Building a nanobody interface on a winged helix-turn-helix domain

The chemical problem here is a mixed surface. The target is a winged helix-turn-helix domain-containing protein from Anaerobutyricum, a member of a fold family best known for binding DNA. The site combines greasy side chains, exposed tyrosines, acidic and basic residues lying close together, and a stretch of loop that offers its backbone for hydrogen bonding. A binder has to cover the greasy parts, satisfy the polar backbone and avoid setting like charges against each other. The structures and binding effects described here are computed, not measured; however plausible, they remain predictions.

Target sequence: MEDTTKIIETIHGHPYYTNKQLAETFGVSLGTVHRRKVGIEKEQKRYGKYALISCGTNLYAYIDYDKYHKDLEDPVMRKHVPDYDPMQVAEACGYGKRVRMLK

The binder is a nanobody, numbered sequentially along the chain shown rather than by an antibody scheme.

Starting binder sequence: QVQLQESGGGLVQSGGSLRLSCAASRNISRLATVGWYRQAPGNQRELVASIMKFGPTAYVDSVKGRFTISRDIAENTVYLQMNSLNPEDTAVYYCKGTRFRGDSLTNYWGKGTQVTVSS

A model of the two together, with the target as the first chain:
């Protein structure tokens, strides 16, 4: 059972959020969260195979995909999307701690 | 639109404590992150502490163990408890909130509150 009040999972310095936590954090429906996760899975070269795990979704990967999902699906615009850097995502969210990309 | 207002700054002796508050004009749960930044004269504004909606928290090394960021959803407020203050903590402290709306990110900044630590 997903619990929006529970302490999040942190794996290799990356926080993992449940679907309910993502929906509440981003102000979107669970259906939107599902569509984003499907998109993240399709972008495994960008986010790695551990962006989605059974207990949650890598928050930094979700933030990046939420920002760039339309451009990543457009072959012309994809060329202009910056490489994924979870440290830069963390800094944009006001986190100053070191973050390594998960593989 | 969210408006952020800091309070709780002031003059304090070295070794003392202050608690800063960042009050939001709207439901603070709309903000994915809230962070405290500070700017001393002649320096760039730097991150001090931040809290993501469901965690984790993060702190710059110089304040770890002395400062604690926390959130009170019912009061629409984020706090920064500052203990064991020293003169190097003297700065204007700013509250920053970040909201995601689909494919956009919006930052909201407060106007700042002065913290002065005397020796």
């Amino acid at each position: 059972m997903e619990d929006t009040t529970k302490i999040i999972e942190t794996i290799h310095g990356h926080p993992y959020y449940t679907n309910k936590q993502l929906a509440e954090t981003f102000g979107v429906s669970l259906g939107t969260v599902h569509r984003r996760k499907v998109g993240i899975e399709k972008e495994q070269k960008r986010y790695g195979k551990y962006a989605l795990i059974s207990c949650g979704t890598n928050l930094y990967a979700y933030i990046d995909y939420d920002k760039y999902h339309k451009d990543l699906e457009d072959p012309v615009m994809r060329k202009h999307v910056p490489d994924y850097d979870p440290m830069q995502v963390a800094e944009a969210c006001g986190y100053g701690k070191r973050v390594r990309m998960l593989k | 639109q969210v408006q952020l207002q800091e309070s709780g700054g002031g003059l304090v002796q070295s070794g003392g404590s202050l608690r800063l508050s960042c009050a939001a004009s709207r439901n603070i749960s709309r903000l994915a992150t809230v962070g405290w930044y500070r700017q001393a004269p002649g320096n760039q504004r730097e991150l001090v502490a931040s809290i993501m909606k469901f965690g984790p928290t993060a702190y710059v090394d110089s304040v770890k163990g002395r400062f604690t960021i926390s959130r009170d959803i019912a009061e629409n407020t984020v706090y920064l408890q500052m203990n064991s203050l020293n003169p190097e903590d003297t700065a204007v402290y700013y509250c920053k909130g970040t909201r995601f709306r689909g494919d956009s990110l919006t930052n909201y900044w407060g106007k700042g509150t002065q913290v002065t630590v005397s020796s």

In the starting model, CDR2 does much of the work. The binder's Phe54 lies against the target's Tyr17, Gln21 and Glu24, while Lys53 sits by Glu24 and Thr25. Ser50, Met52, Pro56 and Ala58 gather around the target's Tyr95. In CDR3, Phe100 covers the target's Phe26 and Ile63, and Asp103 forms a salt bridge with Lys70. This design is the first current lead, and each mutant below is compared with the lead of its moment.

The first mutant carries two mutations, threonine 33 to valine in CDR1 and methionine 52 to leucine in CDR2. Thr33 touches the target's Cys93 and hydrogen-bonds to its backbone through its side chain. Met52 rests on the target's Leu59 and Tyr95, and its own backbone bonds to Tyr95. Scoring the pair suggests better predicted binding to the target, so both mutations are carried forward. Val33 keeps the contact with Cys93 but not the hydrogen bond, and Leu52 now meets Pro15. The whole pose shifts, and backbone bonds from Gly55 and Pro56 disappear. These contacts do not explain the gain, and the two mutations cannot be separated.

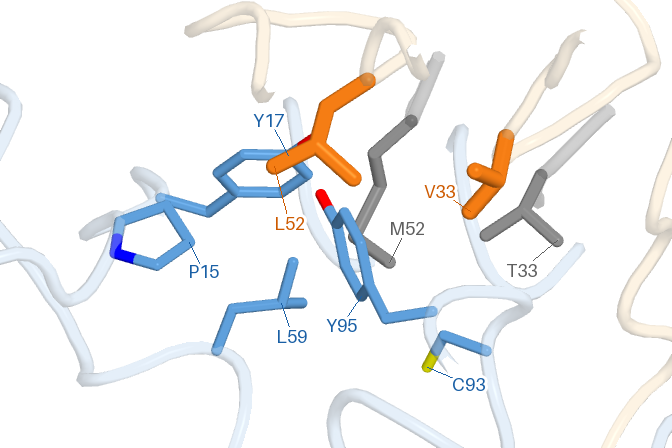
Close-up of threonine 33 to valine and methionine 52 to leucine, with old side chains gray, new ones orange, and the target's Pro15, Tyr17, Leu59, Cys93 and Tyr95 blue. These views use one predicted model apiece and draw its polar contacts as dashes; the text follows the consensus of the predictions, so the two can differ.

The next mutant combines leucine 52 to threonine with phenylalanine 54 to aspartate. In the current lead, Leu52 lies against the target's Pro15. Phe54 covers Tyr17, Gln21 and Glu24, with a backbone bond to Tyr17. In this variant, the modelled interaction with the target is greatly weakened, and the lead stands. The model no longer settles on a reliable placement, so there are no new contacts to read. A likely factor is that aspartate brings a negative charge close to the target's Glu24 in place of a greasy ring, though the change at 52 may contribute too.

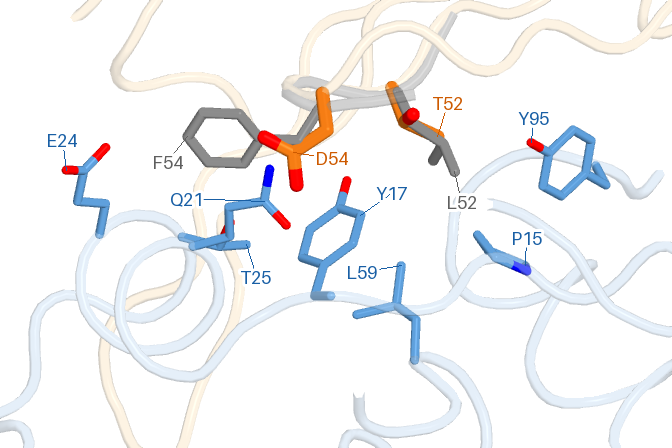
Close-up of phenylalanine 54 to aspartate and leucine 52 to threonine, laid onto the earlier design's pose, with the target's Pro15, Tyr17, Gln21, Glu24, Thr25, Leu59 and Tyr95.

Now take serine 50 to arginine in CDR2 together with aspartate 103 to tyrosine in CDR3. Ser50 sits against the target's Tyr95. Asp103, in the shifted pose, lies against the target's Asp66. Our calculations indicate that this pair strongly disfavors complex formation with the target, and neither mutation is kept. Again the placement is too uncertain to give contacts. Both new side chains are much larger than the old ones, so crowding is a reasonable guess, but nothing here says which one matters more.

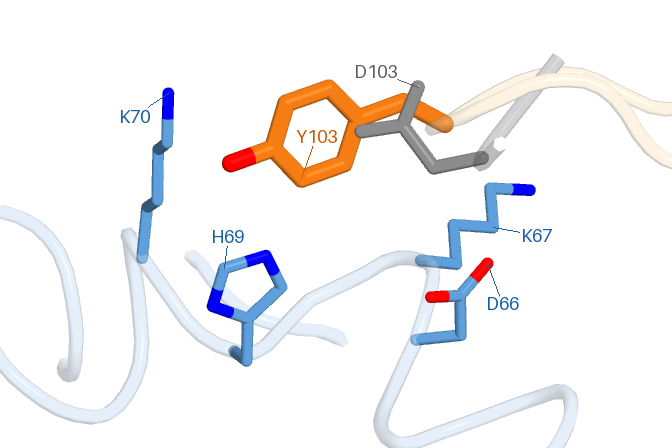
Close-up of aspartate 103 to tyrosine, with the target's Asp66, Lys67, His69 and Lys70.

The next mutant has a single mutation, leucine 105 to glutamine in CDR3. Leu105 makes only glancing contact with the target's Ala92. Scoring the mutation suggests much better predicted binding to the target, and Gln105 joins the current lead. Its side chain now hydrogen-bonds to the backbone of Ala92. Elsewhere, Val33 reaches Tyr95, the backbone of Pro56 bonds to Tyr95, and the side chain of Thr98 bonds to the backbone of Cys93. The likely reason is polarity: an amide can satisfy exposed backbone, which leucine cannot.

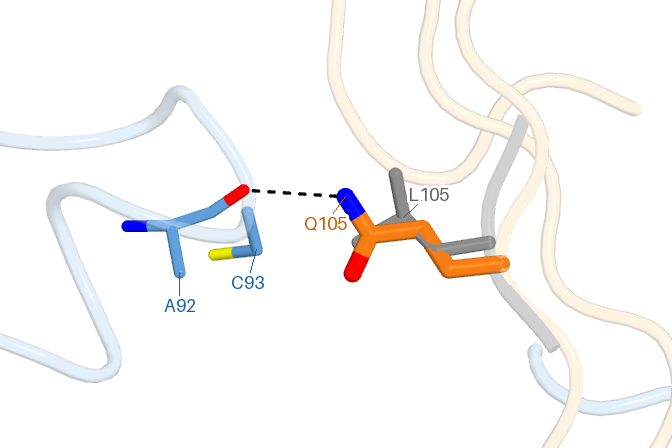
Close-up of leucine 105 to glutamine, with the target's Ala92 and Cys93.

Two CDR3 mutations come next, threonine 98 to isoleucine and aspartate 103 to leucine. Thr98 holds its side-chain bond to the backbone of the target's Cys93. Asp103 rests on the target's Asp66 and bonds to it through its own backbone. In this variant, the predicted interaction with the target is greatly weakened, and the lead is unchanged. Ile98 still touches Cys93 and Leu103 still touches Asp66, but both hydrogen bonds are gone, as are those of Pro56 and Gln105. Ser50 gains one to the backbone of Gly94. Isoleucine has no polar group with which to replace threonine's bond, which may be part of the loss.

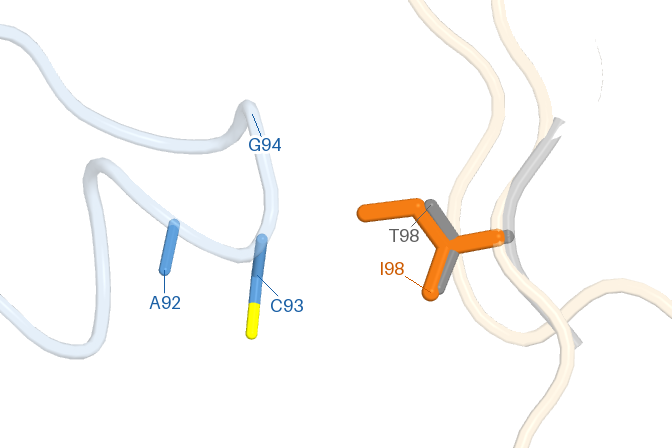
Close-up of threonine 98 to isoleucine, with the target's Ala92, Cys93 and Gly94.

The following mutant pairs arginine 30 to isoleucine in CDR1 with proline 56 to glycine in CDR2. Arg30 has no steady contact with the target, while the backbone of Pro56 bonds to the target's Tyr95. Our calculations indicate that the pair favors complex formation with the target, and both mutations enter the lead. Ile30 is as detached as the arginine was. Gly56 merely grazes Tyr95, but the backbone of neighboring Thr57 now bonds to that tyrosine. Glycine's flexibility may allow this exchange; how the credit divides between the two mutations is unknown.

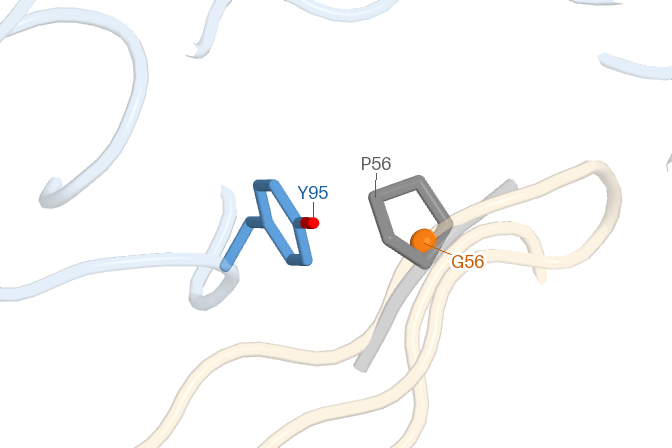
Close-up of proline 56 to glycine, with the target's Tyr95.

Next, valine 33 to glutamine is combined with serine 50 to asparagine. Val33 lies against the target's Cys93, Gly94 and Tyr95. Ser50 touches Tyr95 and bonds to its backbone through the serine side chain. Scoring the pair suggests much poorer predicted binding to the target, and the lead stays as it was. No dependable placement emerges, so the contacts cannot show what fails. Glutamine's longer, polar side chain may suit Val33's place poorly, but this mutant alone cannot separate that from the change at 50.

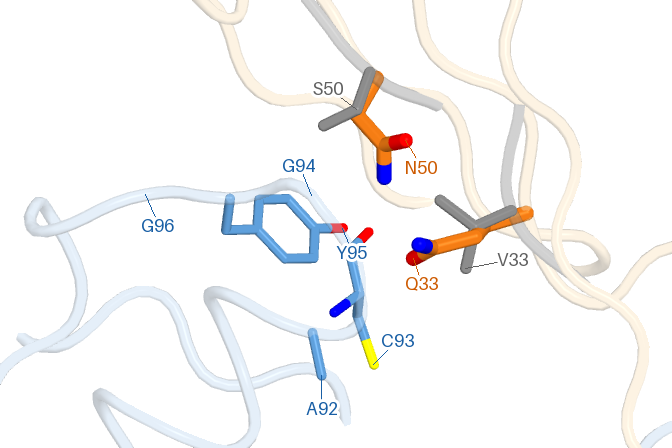
Close-up of valine 33 to glutamine and serine 50 to asparagine, with the target's Ala92, Cys93, Gly94, Tyr95 and Gly96.

The natural follow-up is valine 33 to glutamine alone, with Ser50 left in place. The residue replaced is the same valine, resting on the target's Cys93, Gly94 and Tyr95. In this variant, the modelled interaction with the target is again greatly weakened, and valine remains in the lead. The placement is once more unreliable. This mutant isolates the mutation: glutamine at 33 is enough by itself to bring a large predicted loss, which fits a preference for a compact, nonpolar side chain there. The effect of asparagine at 50 remains unknown.

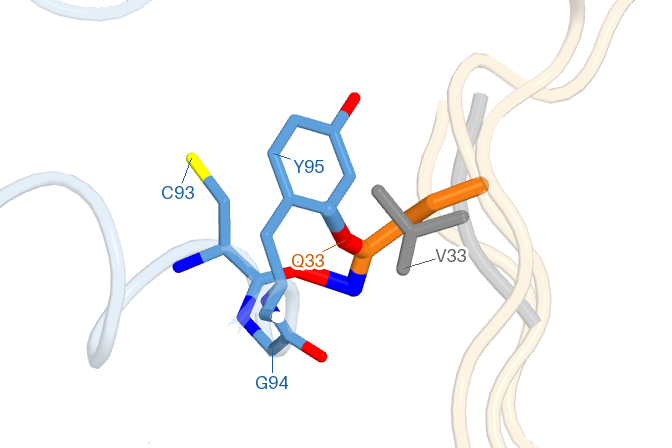
Close-up of valine 33 to glutamine, with the target's Cys93, Gly94 and Tyr95.

Move to CDR3 and mutate glycine 102 to proline. Gly102 has no side chain to offer, but its backbone hydrogen-bonds with the backbone of the target's Phe26. Our calculations indicate that the mutation strongly disfavors complex formation with the target, and glycine is retained. Pro102 touches Val28 and loses the bond to Phe26. Asp103 no longer rests on Asp66, although the two negative charges stay close. Proline's rigidity probably prevents the loop from keeping its earlier shape.

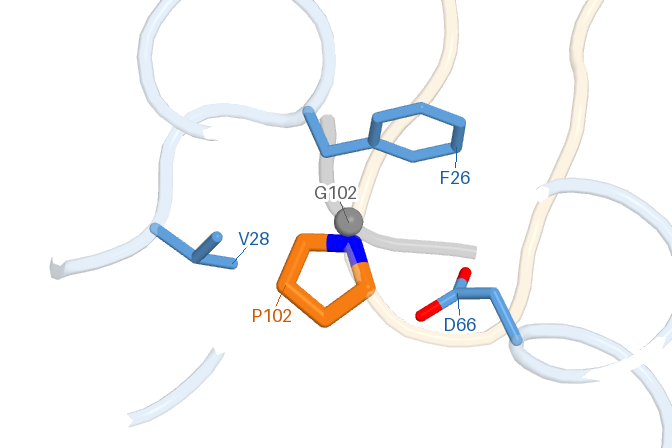
Close-up of glycine 102 to proline, with the target's Phe26, Val28 and Asp66.

The neighboring residue is next, with aspartate 103 to serine as the only mutation. Asp103 lies against the target's Asp66 and bonds to it through its backbone. Scoring the mutation suggests better predicted binding to the target, and Ser103 becomes part of the current lead. The serine keeps both the contact and the backbone bond. What changes is the charge: an acid no longer sits beside the target's acid, and relief of that repulsion is the likely reason.

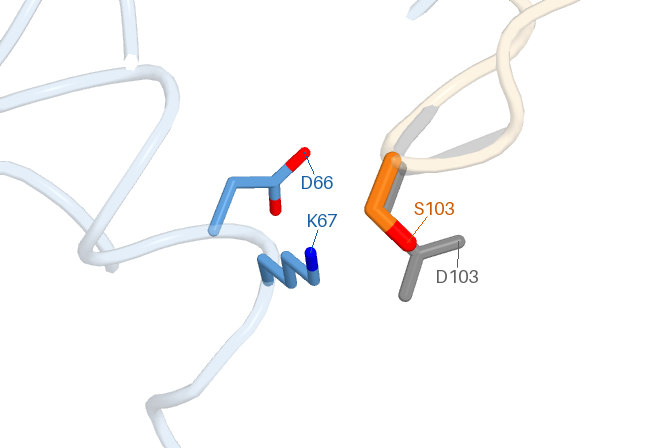
Close-up of aspartate 103 to serine, with the target's Asp66 and Lys67.

If a negative charge can be removed here, what of a positive one? The next mutant takes serine 103 to arginine, replacing a small side chain that rests on Asp66. In this variant, the predicted interaction with the target is weakened, and serine stays. Arg103 keeps the contact and the backbone bond to Asp66, but its charge also comes close to the target's Lys70. Repulsion between those two positive charges may outweigh any attraction to Asp66.

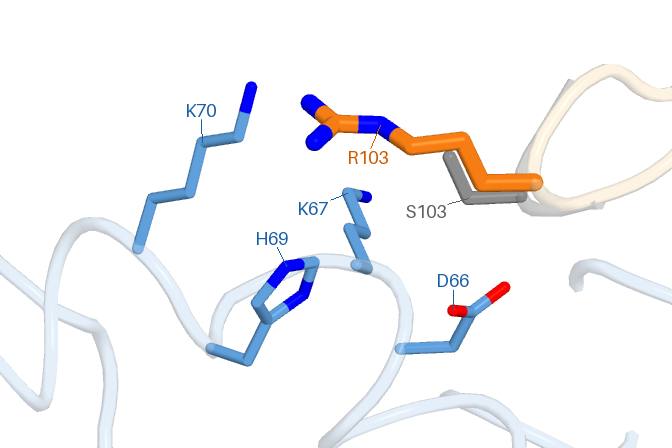
Close-up of serine 103 to arginine, with the target's Asp66, Lys67, His69 and Lys70.

Back in CDR2, glycine 56 to asparagine is tested alone. Gly56 has only slight contact with the target's Tyr95. Our calculations indicate that the mutation is about neutral toward complex formation with the target, so the lead keeps its glycine. Asn56 brushes Pro15, Tyr17 and Tyr95. Leu52 gains contact with Tyr17, while Phe54 loses its backbone bond to that residue. These small exchanges may simply offset each other.

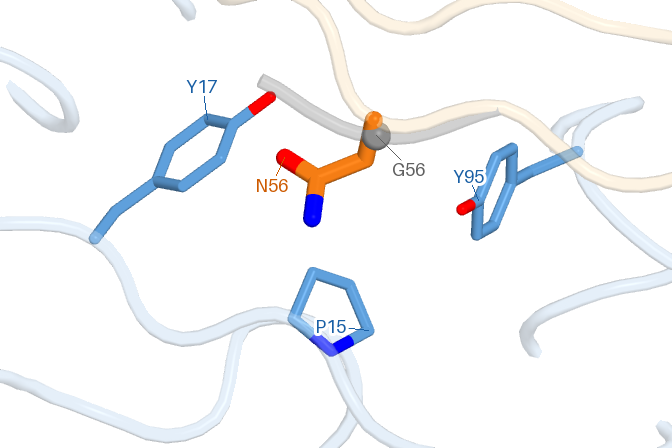
Close-up of glycine 56 to asparagine, with the target's Pro15, Tyr17 and Tyr95.

Another pair follows, valine 33 to phenylalanine and glutamine 105 to isoleucine. Val33 covers the target's Cys93, Gly94 and Tyr95, and the side chain of Gln105 bonds to the backbone of Ala92. Scoring the pair suggests much poorer predicted binding to the target, and neither mutation is kept. Phe33 reaches Leu59 and Cys93 but leaves Gly94 and Tyr95. Ile105 has no steady contact, and the side-chain bonds of Ser50 and Thr98 vanish. Isoleucine cannot make glutamine's hydrogen bond, a plausible part of the loss, while the larger ring at 33 may add to it.

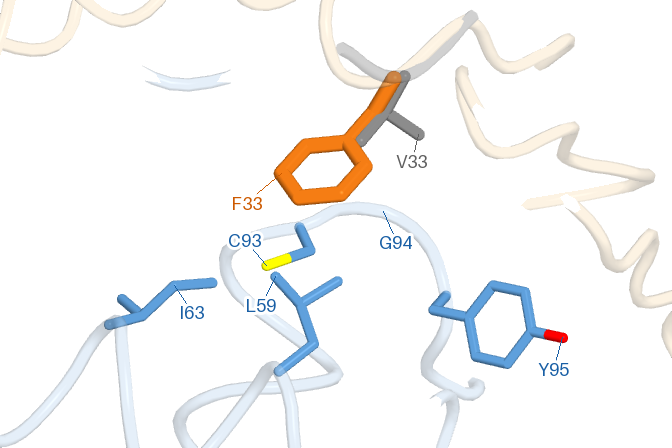
Close-up of valine 33 to phenylalanine, with the target's Leu59, Ile63, Cys93, Gly94 and Tyr95.

Now consider leucine 52 to serine with phenylalanine 100 to tryptophan. Leu52 nestles among the target's Pro15, Leu59 and Tyr95, and Phe100 covers Phe26 and Cys93. In this variant, the modelled interaction with the target is greatly weakened, and the lead does not change. Trp100 actually touches more of the target, adding Thr25 and Ile63, but Ser52 keeps only Tyr95. Val33 leaves Cys93, Ser50 leaves Tyr95, and Phe54 loses its backbone bond to Tyr17. Serine's small, polar side chain probably covers the greasy patch poorly; the tryptophan's own effect is not isolated.

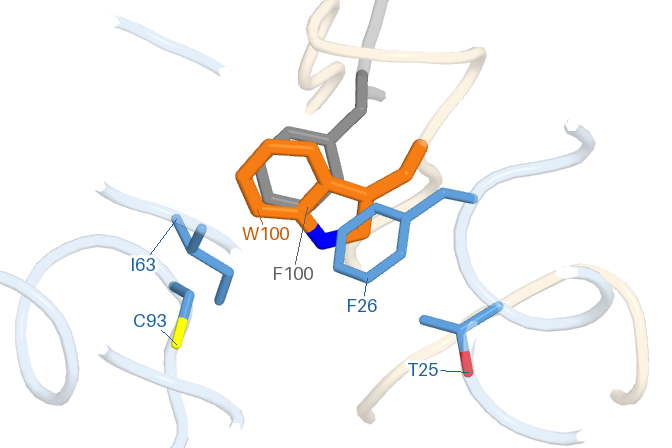
Close-up of phenylalanine 100 to tryptophan, with the target's Thr25, Phe26, Ile63 and Cys93.

Position 54 returns in the next mutant, phenylalanine 54 to asparagine, together with serine 103 to tryptophan. Phe54 lies across the target's Tyr17, Gln21 and Glu24 and bonds to Tyr17 through its backbone; Ser103 does the same kind of work at Asp66. Our calculations indicate that the pair strongly disfavors complex formation with the target, and both old residues stay. The model gives no trustworthy placement. Losing the aromatic ring at 54 is a likely contributor, but the bulky tryptophan may be another.

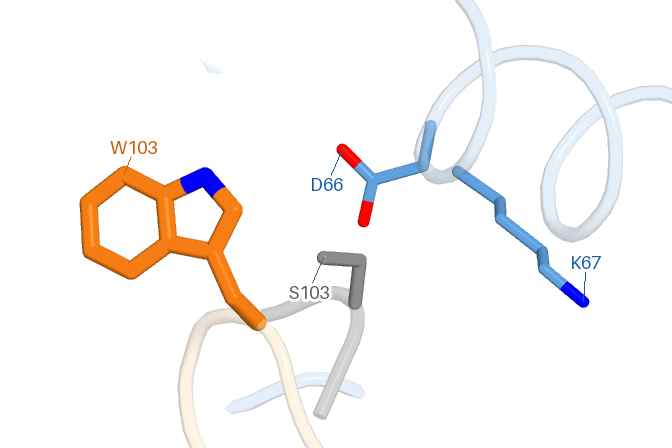
Close-up of serine 103 to tryptophan, laid onto the earlier design's pose, with the target's Asp66 and Lys67.

The next pair is serine 50 to alanine and serine 103 to isoleucine. The side chain of Ser50 bonds to the backbone of the target's Tyr95, and the backbone of Ser103 bonds to Asp66. Scoring the pair suggests poorer predicted binding to the target, and both serines remain. Ala50 still touches Tyr95 and Ile103 still touches Asp66, but those hydrogen bonds are lost, along with Thr98's bond to Cys93. Alanine lacks the hydroxyl that serine uses, which may explain part of the result.

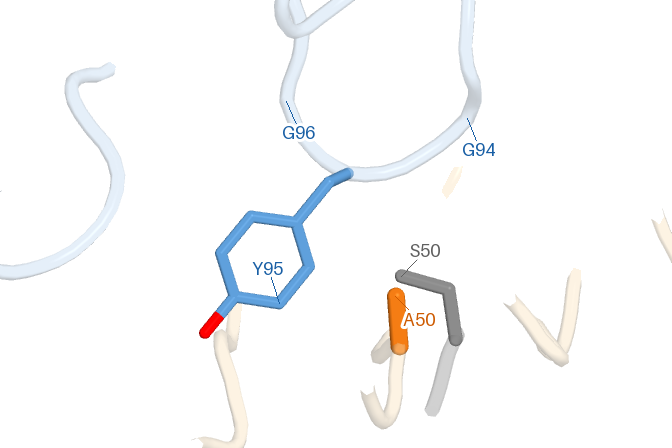
Close-up of serine 50 to alanine, with the target's Gly94, Tyr95 and Gly96.

Glycine 102 is then mutated to leucine. As before, the glycine's backbone bonds with that of the target's Phe26. In this variant, the predicted interaction with the target is weakened, and glycine is kept. Leu102 finds no steady contact, and Phe100 leaves Cys93. Ser103 now bonds to the backbone of Asp66 through its side chain instead of its own backbone. As with proline, the bond to Phe26 is lost, so a side chain at this position seems to disturb the loop.

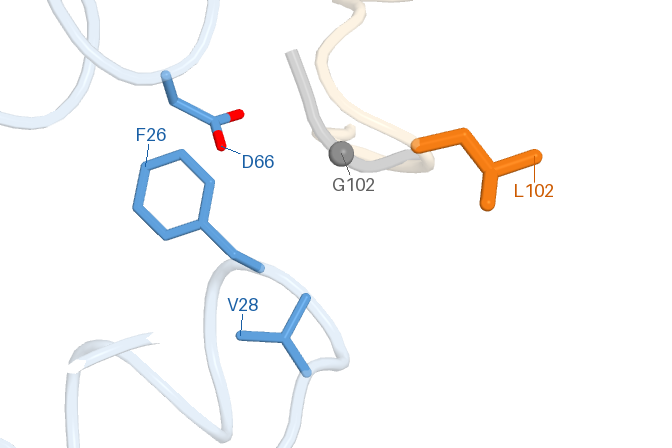
Close-up of glycine 102 to leucine, with the target's Phe26, Val28 and Asp66.

The current lead at this point is the overall best: the start with isoleucine 30, valine 33, leucine 52, glycine 56, serine 103 and glutamine 105. It is predicted to bind far better than the start, and its interface is modelled with confidence.

Final binder sequence: QVQLQESGGGLVQSGGSLRLSCAASRNISILAVVGWYRQAPGNQRELVASILKFGGTAYVDSVKGRFTISRDIAENTVYLQMNSLNPEDTAVYYCKGTRFRGSSQTNYWGKGTQVTVSS

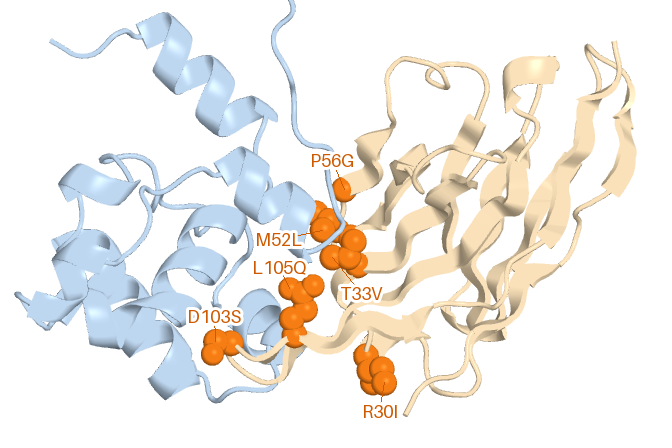
The whole final complex, with the target pale blue, the binder pale orange, and the side chains that differ from the start shown as orange spheres.

What does this target want from a binder? The predictions favor a compact, nonpolar residue at 33, against the target's Cys93, Gly94 and Tyr95. Valine serves well and glutamine alone is costly; phenylalanine also fares badly, though only alongside another mutation. At 52, leucine suits the patch formed by Pro15, Leu59 and Tyr95. Phenylalanine at 54 covers Tyr17, Gln21 and Glu24. Polar replacements at 52 and 54 accompany large predicted losses, but always in pairs, so those lessons are likely rather than proven.

Small polar side chains suit the exposed backbone. Glutamine at 105, facing Ala92, has the clearest support. Threonine at 98, facing Cys93, and serine at 50, facing Tyr95, look useful, with less certainty because their replacements were never tested alone. Glycine at 102 should stay, since both proline and leucine lose its backbone bond to Phe26. At 103, beside Asp66 and near Lys70, small and uncharged serine is favored over either aspartate or arginine. Phenylalanine at 100 covers Phe26 and Cys93, and tryptophan there remains unresolved. Position 56 is more forgiving, accepting glycine or asparagine about equally. Above all, the predictions advise against polar groups in the greasy contacts, greasy groups where the backbone needs a hydrogen bond, and charge at 103.